# A helical minibinder for a clostridial zinc-ribbon protein

The target, a zinc-ribbon domain-containing protein from Clostridia: MDQKVKELLEKIKATAATAAEAAGKAADVASKKAGEFATVTKLNLQVFDLNTDVELLFKEIGKSVYLSHTGAEVSPDEIEQKVLEIDGKYEKIAELKETMASKKATVRCPNCDKVCDKSDAFCSSCGAAL

The starting minibinder, 89 residues long: SPNSPYDREIAADNRPIARFIPQLQRDTAELLDVVRGGVFSRAEKLSIKAQVGDALKGLAAKIIDPELKQQVEDLRAAFIASMDEIIAQ

Co-folded model of the target and the binder:
């Protein structure tokens, strides 16, 4: 086999092997991140649904206030119940957002705003306490 | 926000693999030029085809990004087609 051909074959095989090793590492990371992504996507859909419910409740409260202005009889208890429902939905949204943050295992540095590992005592970029 | 740091971090994970594709494209093209310009046995041409074909197949199997995977598969198919033309002469 020609010496130039042997050199090119070995170069191509070495480059492909190095790329395959990098792809394997990326696939391992992506498999872990895909599981986390699916969970975070589900939580984001729940947050979206809750925000949609809150918007509807605000709209119904606004309609009740307008009807009262025009002289219609509107129950104060109905408005109060919708406000309590909004409060409950905001509490659930906050809980879901906290859950999503914990699954990322990261925190933002209070000094430089860089993303840091949640388990670190100090920012890896600027050294500020976390 | 649709542009969260988490979403951007996921999108960036395949950049190291993309650096090798242009090099593989250049090196396989150079190999084809050497084979076309020289005198090689049928057995040597079949060996070159198999070794490169197998290396690129192995790489493509490891890639999860569908665009990058397709680029390596296309490179492999083009190399094999070129070698088949050379062998048929």
């Amino acid at each position: 086999m020609d010496q130039k051909v042997k050199e090119l074959l070995e170069k191509i095989k070495a480059t492909a092997a190095t790329a395959a090793e990098a792809a394997g590492k990326a696939a391992d990371v992506a498999s872990k991140k895909a599981g986390e992504f699916a969970t975070v996507t589900k939580l984001n859909l729940q947050v979206f649904d809750l925000n949609t419910d809150v918007e509807l409740l605000f709209k119904e409260i606004g309609k009740s206030v307008y009807l009262s202005h025009t002289g219609a009889e509107v129950s104060p208890d109905e408005i109060e119940q919708k406000v309590l429902e909004i409060d409950g939905k905001y509490e659930k949204i906050a809980e879901l957002k906290e859950t999503m943050a914990s699954k990322k295992a990261t925190v933002r540095c209070p000094n430089c705003d860089k993303v840091c590992d949640k388990s670190d005592a100090f920012c890896s970029s600027c050294g500020a306490a976390l | 926000s649709p542009n969260s740091p988490y979403d951007r971090e996921i999108a960036a994970d395949n950049r190291p693999i993309a650096r090798f594709i242009p090099q593989l494209q250049r090196d396989t093209a150079e190999l084809l030029d050497v084979v076309r310009g020289g005198v090689f046995s049928r057995a040597e041409k079949l060996s070159i085809k198999a070794q490169v074909g197998d290396a690129l197949k192995g790489l493509a199997a490891k890639i999860i990004d569908p665009e990058l995977k397709q680029q390596v598969e296309d490179l492999r198919a083009a190399f094999i087609a070129s070698m088949d033309e050379i062998i048929a002469q």

The site lay along the target's N-terminal helix, where Val5, Leu8, Leu9 and Ile12 formed a hydrophobic stripe that continued into an alanine-rich stretch. Binder helices 1 and 2 lay against this face, with acidic side chains meeting target Lys4, Lys11 and Lys33.

All structures and effects described here were computational predictions, assessed at the interface, rather than measurements. Each round mutated the working design, the best so far, and only improvements were kept. Residues below belong to the binder unless marked as the target's.

## The middle of the site

Round 1 changed leucine 24 to valine and aspartate 27 to serine. Leu24 had touched target Ile12, Thr15 and Ala16, while Asp27 had met target Ile12 and formed a salt bridge with target Lys11. Predicted affinity diminished. Val24 reached only target Thr15, Ser27 lost the bridge, and neighbouring Gln23 and Thr28 lost contacts too. Either shortened side chain could have been responsible.

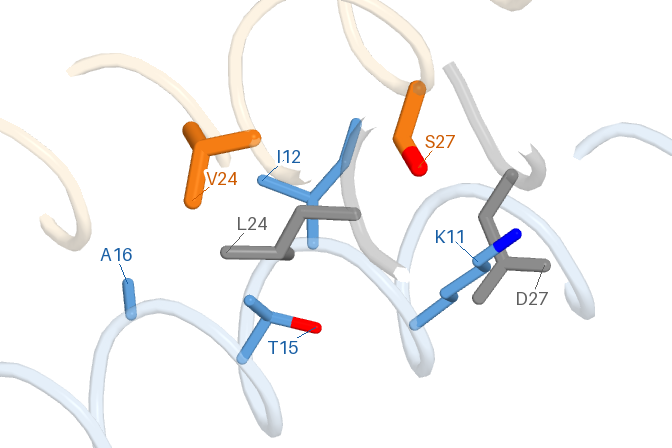
Leucine 24 to valine and aspartate 27 to serine (old gray, new orange), with target Lys11, Ile12, Thr15 and Ala16 in blue. Throughout, dashed lines are the polar contacts of just the one model drawn; a bond that most other predictions lack is treated as absent in the text.

Round 2 changed the same leucine 24 to isoleucine, alone. This seemed to leave modelled affinity about where it was. Ile24 also reached only target Thr15, suggesting that the previous loss owed more to Ser27, although valine was never tested separately.

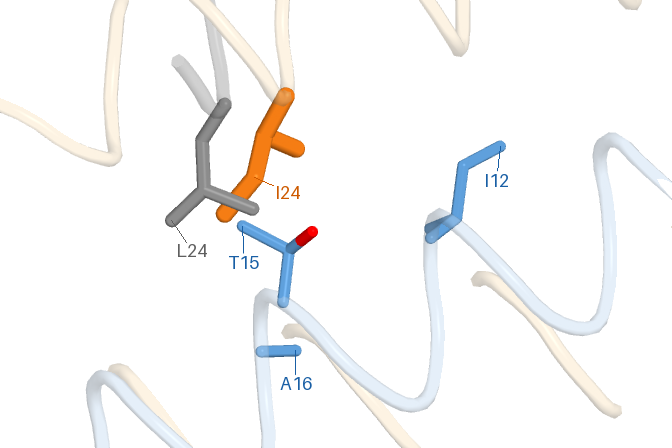
Leucine 24 to isoleucine, beside target Ile12, Thr15 and Ala16.

Round 3 changed leucine 59 to tryptophan in helix 2 and isoleucine 64 to phenylalanine in the following loop. Leu59 had covered target Ala19 and Ala20, and Ile64 target Ala27. The model estimated essentially unchanged binding. Trp59 covered the same alanines and Phe64 merely grazed target Ala27 and Ala30, so the larger rings apparently added little.

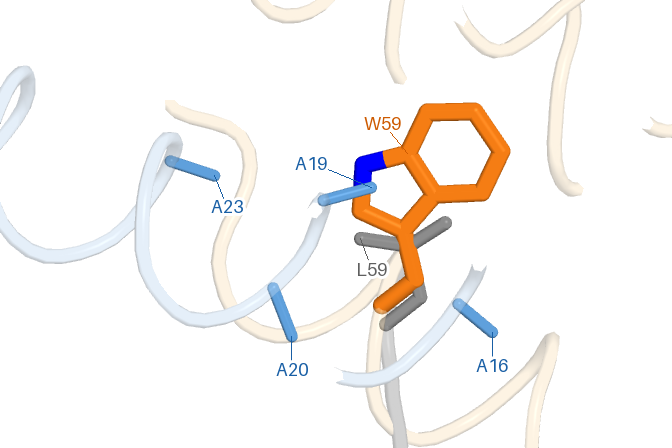
Leucine 59 to tryptophan, beside target Ala16, Ala19, Ala20 and Ala23.

## The alanine-rich stretch and target Lys33

Round 4 changed tyrosine 6 to aspartate and aspartate 13 to tyrosine. Tyr6 had touched target Phe37 and hydrogen-bonded to the backbone of target Lys33, Asp13's salt-bridge partner. Predicted affinity improved, and both mutations were kept. The binder shifted, placing Tyr13 on target Ala26 and Val29, Glu9 on target Val29, and Asp6 against target Lys33. Added nonpolar packing may have helped, but neither mutation was isolated.

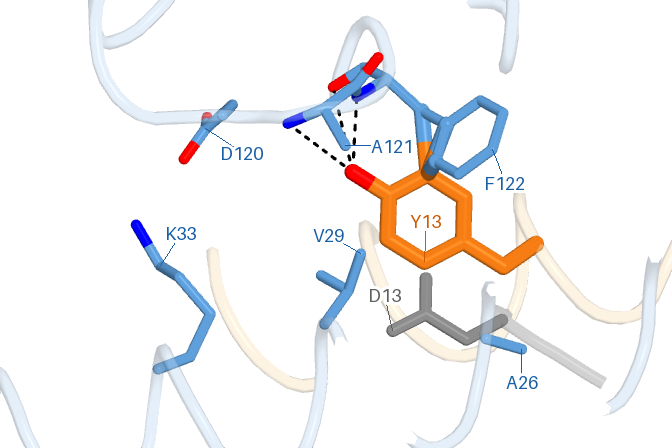
Aspartate 13 to tyrosine, with target residues including Ala26, Val29 and Lys33.

Round 5 changed arginine 15 to phenylalanine and leucine 59 to glutamine. Arg15 had made no lasting contact, whereas Leu59 had rested on target Ala16, Ala19 and Ala20. Modelled affinity came out far lower, and the binder could not be placed reliably. A polar amide probably suited these methyl groups poorly, though Phe15 may have contributed.

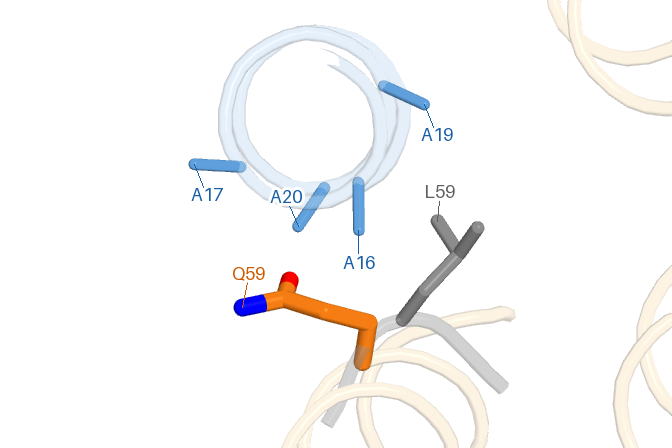
Leucine 59 to glutamine, laid onto the earlier pose, beside target Ala16, Ala17, Ala19 and Ala20.

Round 6 changed glutamate 9 to tyrosine and tyrosine 13 to phenylalanine. Glu9 had touched target Val29 and paired with target Lys33; Tyr13 had covered target Ala26 and Val29. Estimated binding hardly changed. In a shifted pose, Tyr9 only brushed the lysine while Phe13 added target Ala30. The Tyr13 hydroxyl appeared dispensable.

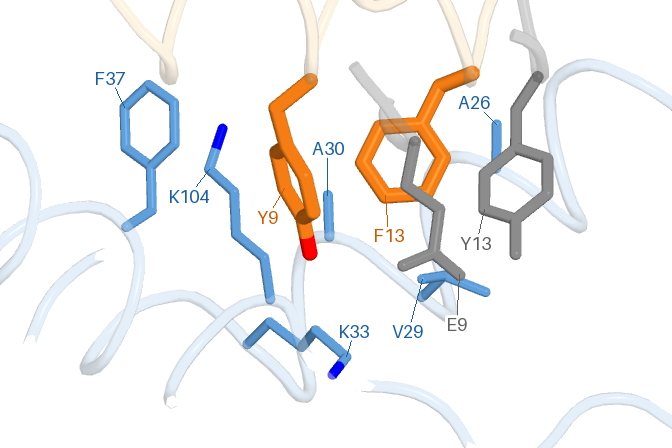
Glutamate 9 to tyrosine and tyrosine 13 to phenylalanine near target Ala26, Val29, Ala30 and Lys33, with the old binder laid onto the new pose.

## Along the hydrophobic face

Round 7 changed phenylalanine 20 to histidine and glutamate 67 to threonine. Phe20 had lain on target Thr15, Thr18 and Ala19; Glu67, in helix 3, had no stable target partner. Predicted affinity improved, and both entered the working design. His20 kept the same neighbours, Thr67 stayed off the interface, and Asp7 gained a salt bridge to target Lys33. A smaller residue may have fitted better beside the threonines, but the credit could not be assigned.

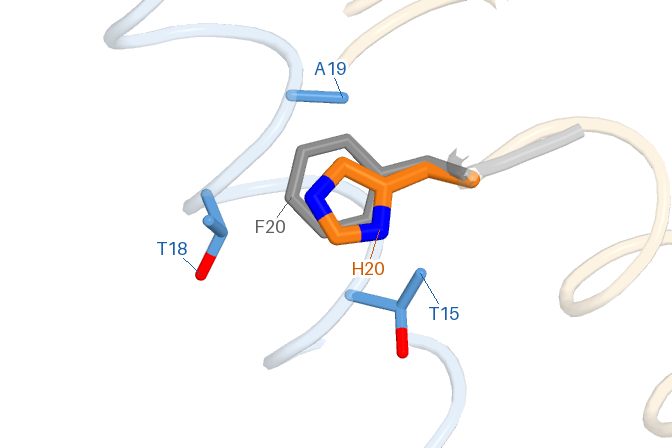
Phenylalanine 20 to histidine, beside target Thr15, Thr18 and Ala19.

Round 8 changed isoleucine 10 to alanine and leucine 31 to methionine. Ile10 had touched target Val29 and Ala30, and Leu31 target Val5, Leu8 and Ile12. The pair seemed to leave computed affinity lower. Met31 added target Leu9, but Ala10 and Asp6 lost contact with the target. Looser packing at the start of helix 1 was a plausible cause.

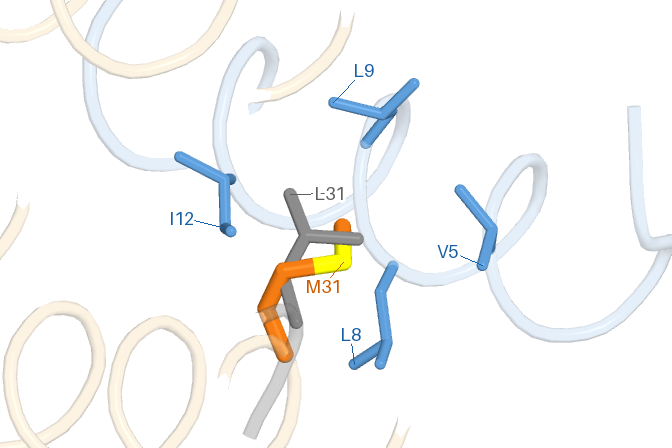
Leucine 31 to methionine, beside target Val5, Leu8, Leu9 and Ile12.

Round 9 changed glutamate 44 to tyrosine and leucine 59 to tyrosine. Glu44 had touched target Met1, and Leu59 target Ala16, Ala19 and Ala20. The model estimated greatly diminished binding. Tyr44 met target Val5 and hydrogen-bonded to target Asp2, while Tyr59 missed target Ala16, and His20, Ile48 and Ile64 lost contacts. Since tryptophan had been tolerated at 59, the hydroxyl was a likelier problem than bulk, though Tyr44 could not be excluded.

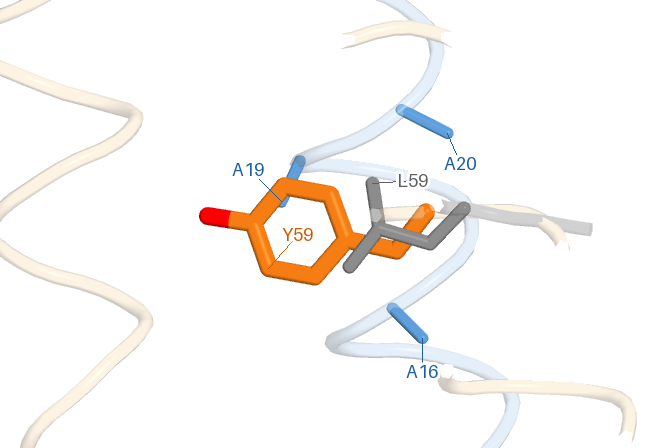
Leucine 59 to tyrosine, beside target Ala16, Ala19 and Ala20.

## The flank of helix 1

Round 10 changed histidine 20 to threonine, opposite target Thr15, Thr18 and Ala19. Predicted affinity was retained. Thr20 touched only target Thr15, so the ring's wider reach seemed unnecessary.

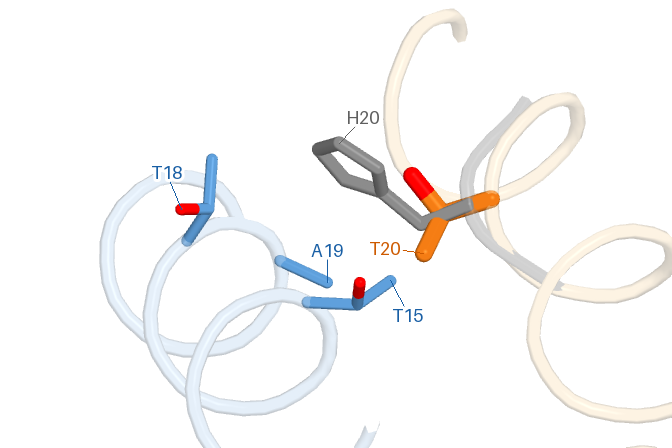
Histidine 20 to threonine, beside target Thr15, Thr18 and Ala19.

Round 11 changed proline 16 to glutamate, at a position without persistent target contact. Modelled affinity came out higher, and the mutation was kept. Glu16 packed against target Ala22 and Leu24 regained target Ala16, although Asp6 left target Lys33. Proline lacks the backbone amide hydrogen used in helical hydrogen bonds, so replacing it may have let helix 1 settle more evenly.

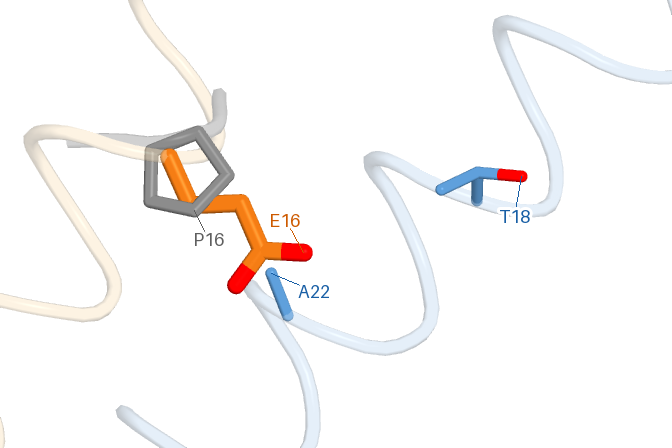
Proline 16 to glutamate, beside target Thr18 and Ala22.

Round 12 changed glutamine 23 to arginine and, in the loop, isoleucine 63 to valine. Gln23 had rested on target Thr15, and Ile63 had skimmed target Ala23. The model estimated no real change in binding. Both replacements only grazed those partners, suggesting peripheral roles.

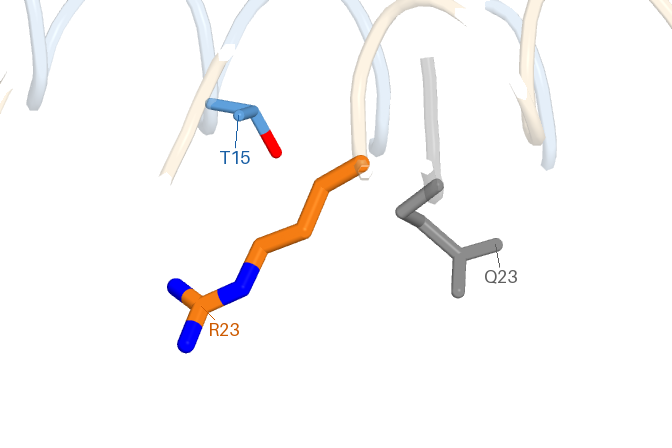
Glutamine 23 to arginine, beside target Thr15.

Round 13 changed tyrosine 13 to leucine, where the ring now lay against target Ala22, Lys25 and Ala26. Predicted affinity held steady. Leu13 kept these contacts, implying that an aromatic ring was not required.

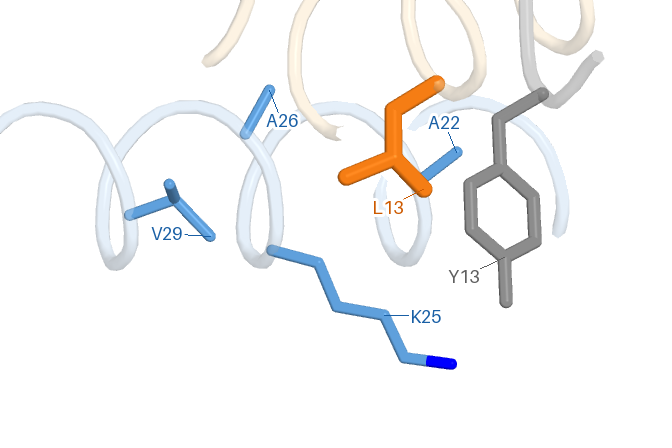
Tyrosine 13 to leucine, beside target Ala22, Lys25, Ala26 and Val29.

Round 14 changed aspartate 27 to glutamate, lengthening a side chain that had touched target Lys11 and Ile12. Computed affinity stayed about where it was. Glu27 kept both contacts, and it and Gln23 gained hydrogen bonds to target Thr15. Such bonds may simply have replaced bonds to water.

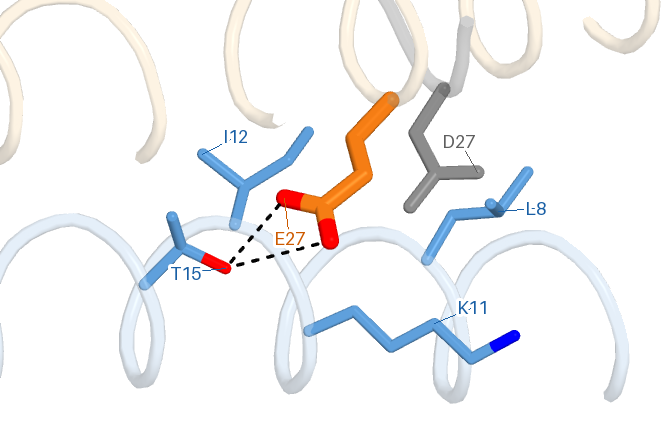
Aspartate 27 to glutamate, beside target Leu8, Lys11, Ile12 and Thr15.

Round 15 changed tyrosine 13 to glutamate, again opposite target Ala22, Lys25 and Ala26. Estimated binding was much the same. Glu13 preserved the packing, perhaps because its methylene groups reached further than the original aspartate could.

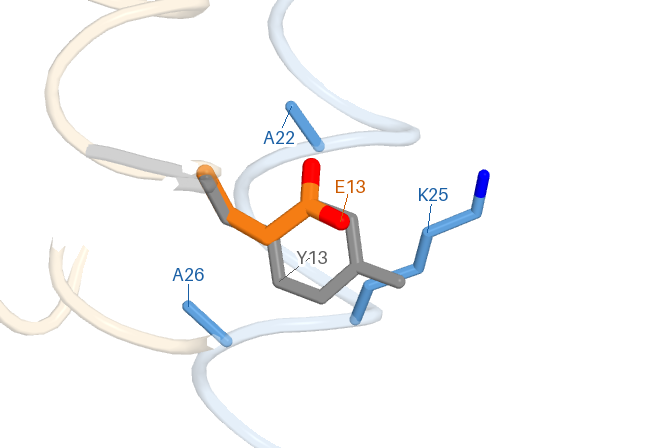
Tyrosine 13 to glutamate near target Ala22, Lys25 and Ala26, with the old binder laid onto the new pose.

Round 16 changed histidine 20 to leucine and glutamine 70 to arginine. His20 had covered target Thr15, Thr18 and Ala19, while Gln70 lay off the interface in helix 3. Predicted affinity was maintained. Leu20 made the same contacts and Arg70 found no lasting partner, which argued against any special need for histidine.

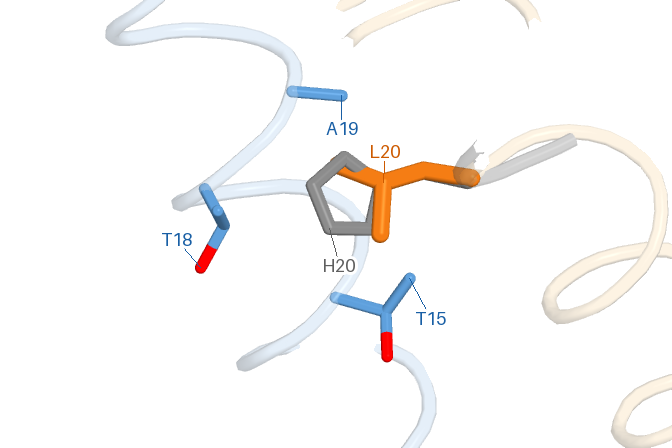
Histidine 20 to leucine near target Thr15, Thr18 and Ala19, with the old binder laid onto the new pose.

Round 17 changed glutamate 16 to lysine, reversing the charge next to target Ala22. This seemed to leave modelled affinity unaltered. Lys16 touched the same alanine, suggesting that the earlier gain came from losing proline or adding packing, whatever the charge.

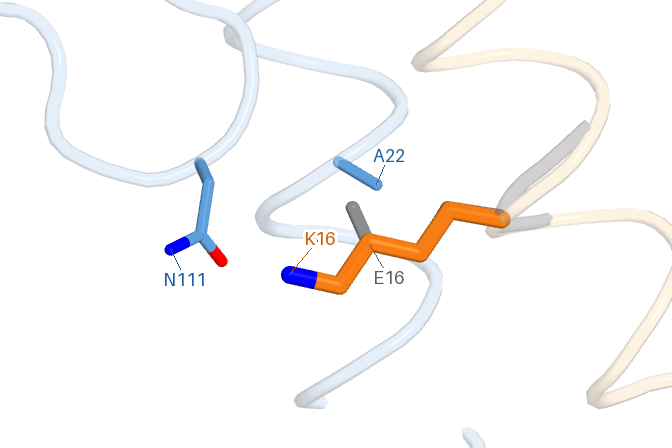
Glutamate 16 to lysine near target Ala22 and Asn111, with the old binder laid onto the new pose.

## Packing at target Val29 and Ile12

Round 18 changed isoleucine 10 to methionine and valine 52 to phenylalanine. Ile10 had touched target Val29 and Ala30, and Val52, in helix 2, target Ile12. The model estimated much weaker binding. Both replacements kept their partners, but Leu24, Thr28 and Glu44 lost contacts. The bulky ring may have wedged the helices apart, although Met10's effect was not separated.

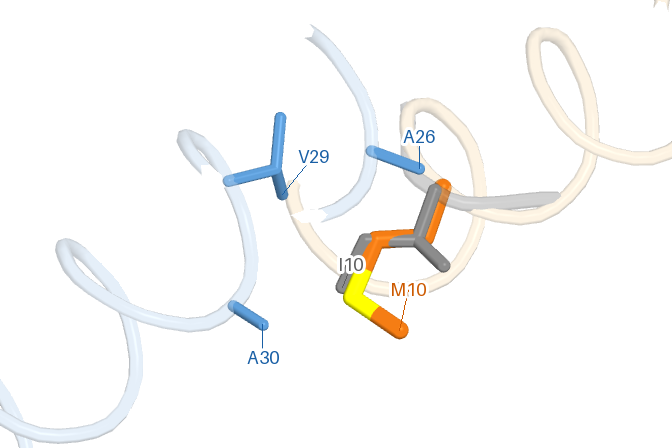
Isoleucine 10 to methionine near target Ala26, Val29 and Ala30, with the old binder laid onto the new pose.

## The interface as a whole

The best design was that of round 11, carrying Asp6, Tyr13, Glu16, His20 and Thr67. It was predicted to bind far better than the starting design, with a confidently modelled interface.

Its sequence: SPNSPDDREIAAYNREIARHIPQLQRDTAELLDVVRGGVFSRAEKLSIKAQVGDALKGLAAKIIDPTLKQQVEDLRAAFIASMDEIIAQ

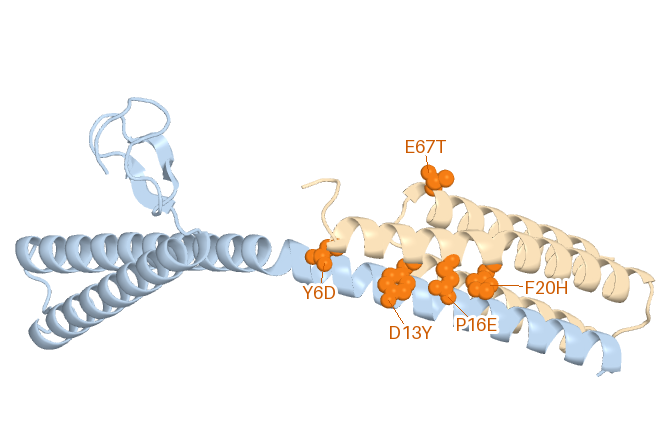
The final complex, with the target pale blue, the binder pale orange and side chains differing from the start as orange spheres.

The predictions favored a long run of moderately sized nonpolar side chains: Leu24, Leu31, Ile48 and Val52 along the target's hydrophobic stripe, Ile17 and Leu59 over its alanines, and Ile10 at target Val29 and Ala30. Acidic residues at 7, 27 and 30 bordered this core beside target lysines. Position 16 favored glutamate or lysine over proline. Position 13 accepted tyrosine, phenylalanine, leucine or glutamate, and position 20 histidine, threonine or leucine.

The predictions disfavored designs with glutamine or tyrosine at 59, phenylalanine at 52, alanine at 10 or serine at 27, though each was tested only alongside another mutation. Overall, they favored a regular helix and continuous, uncrowded packing, with considerable freedom of chemistry along the flank.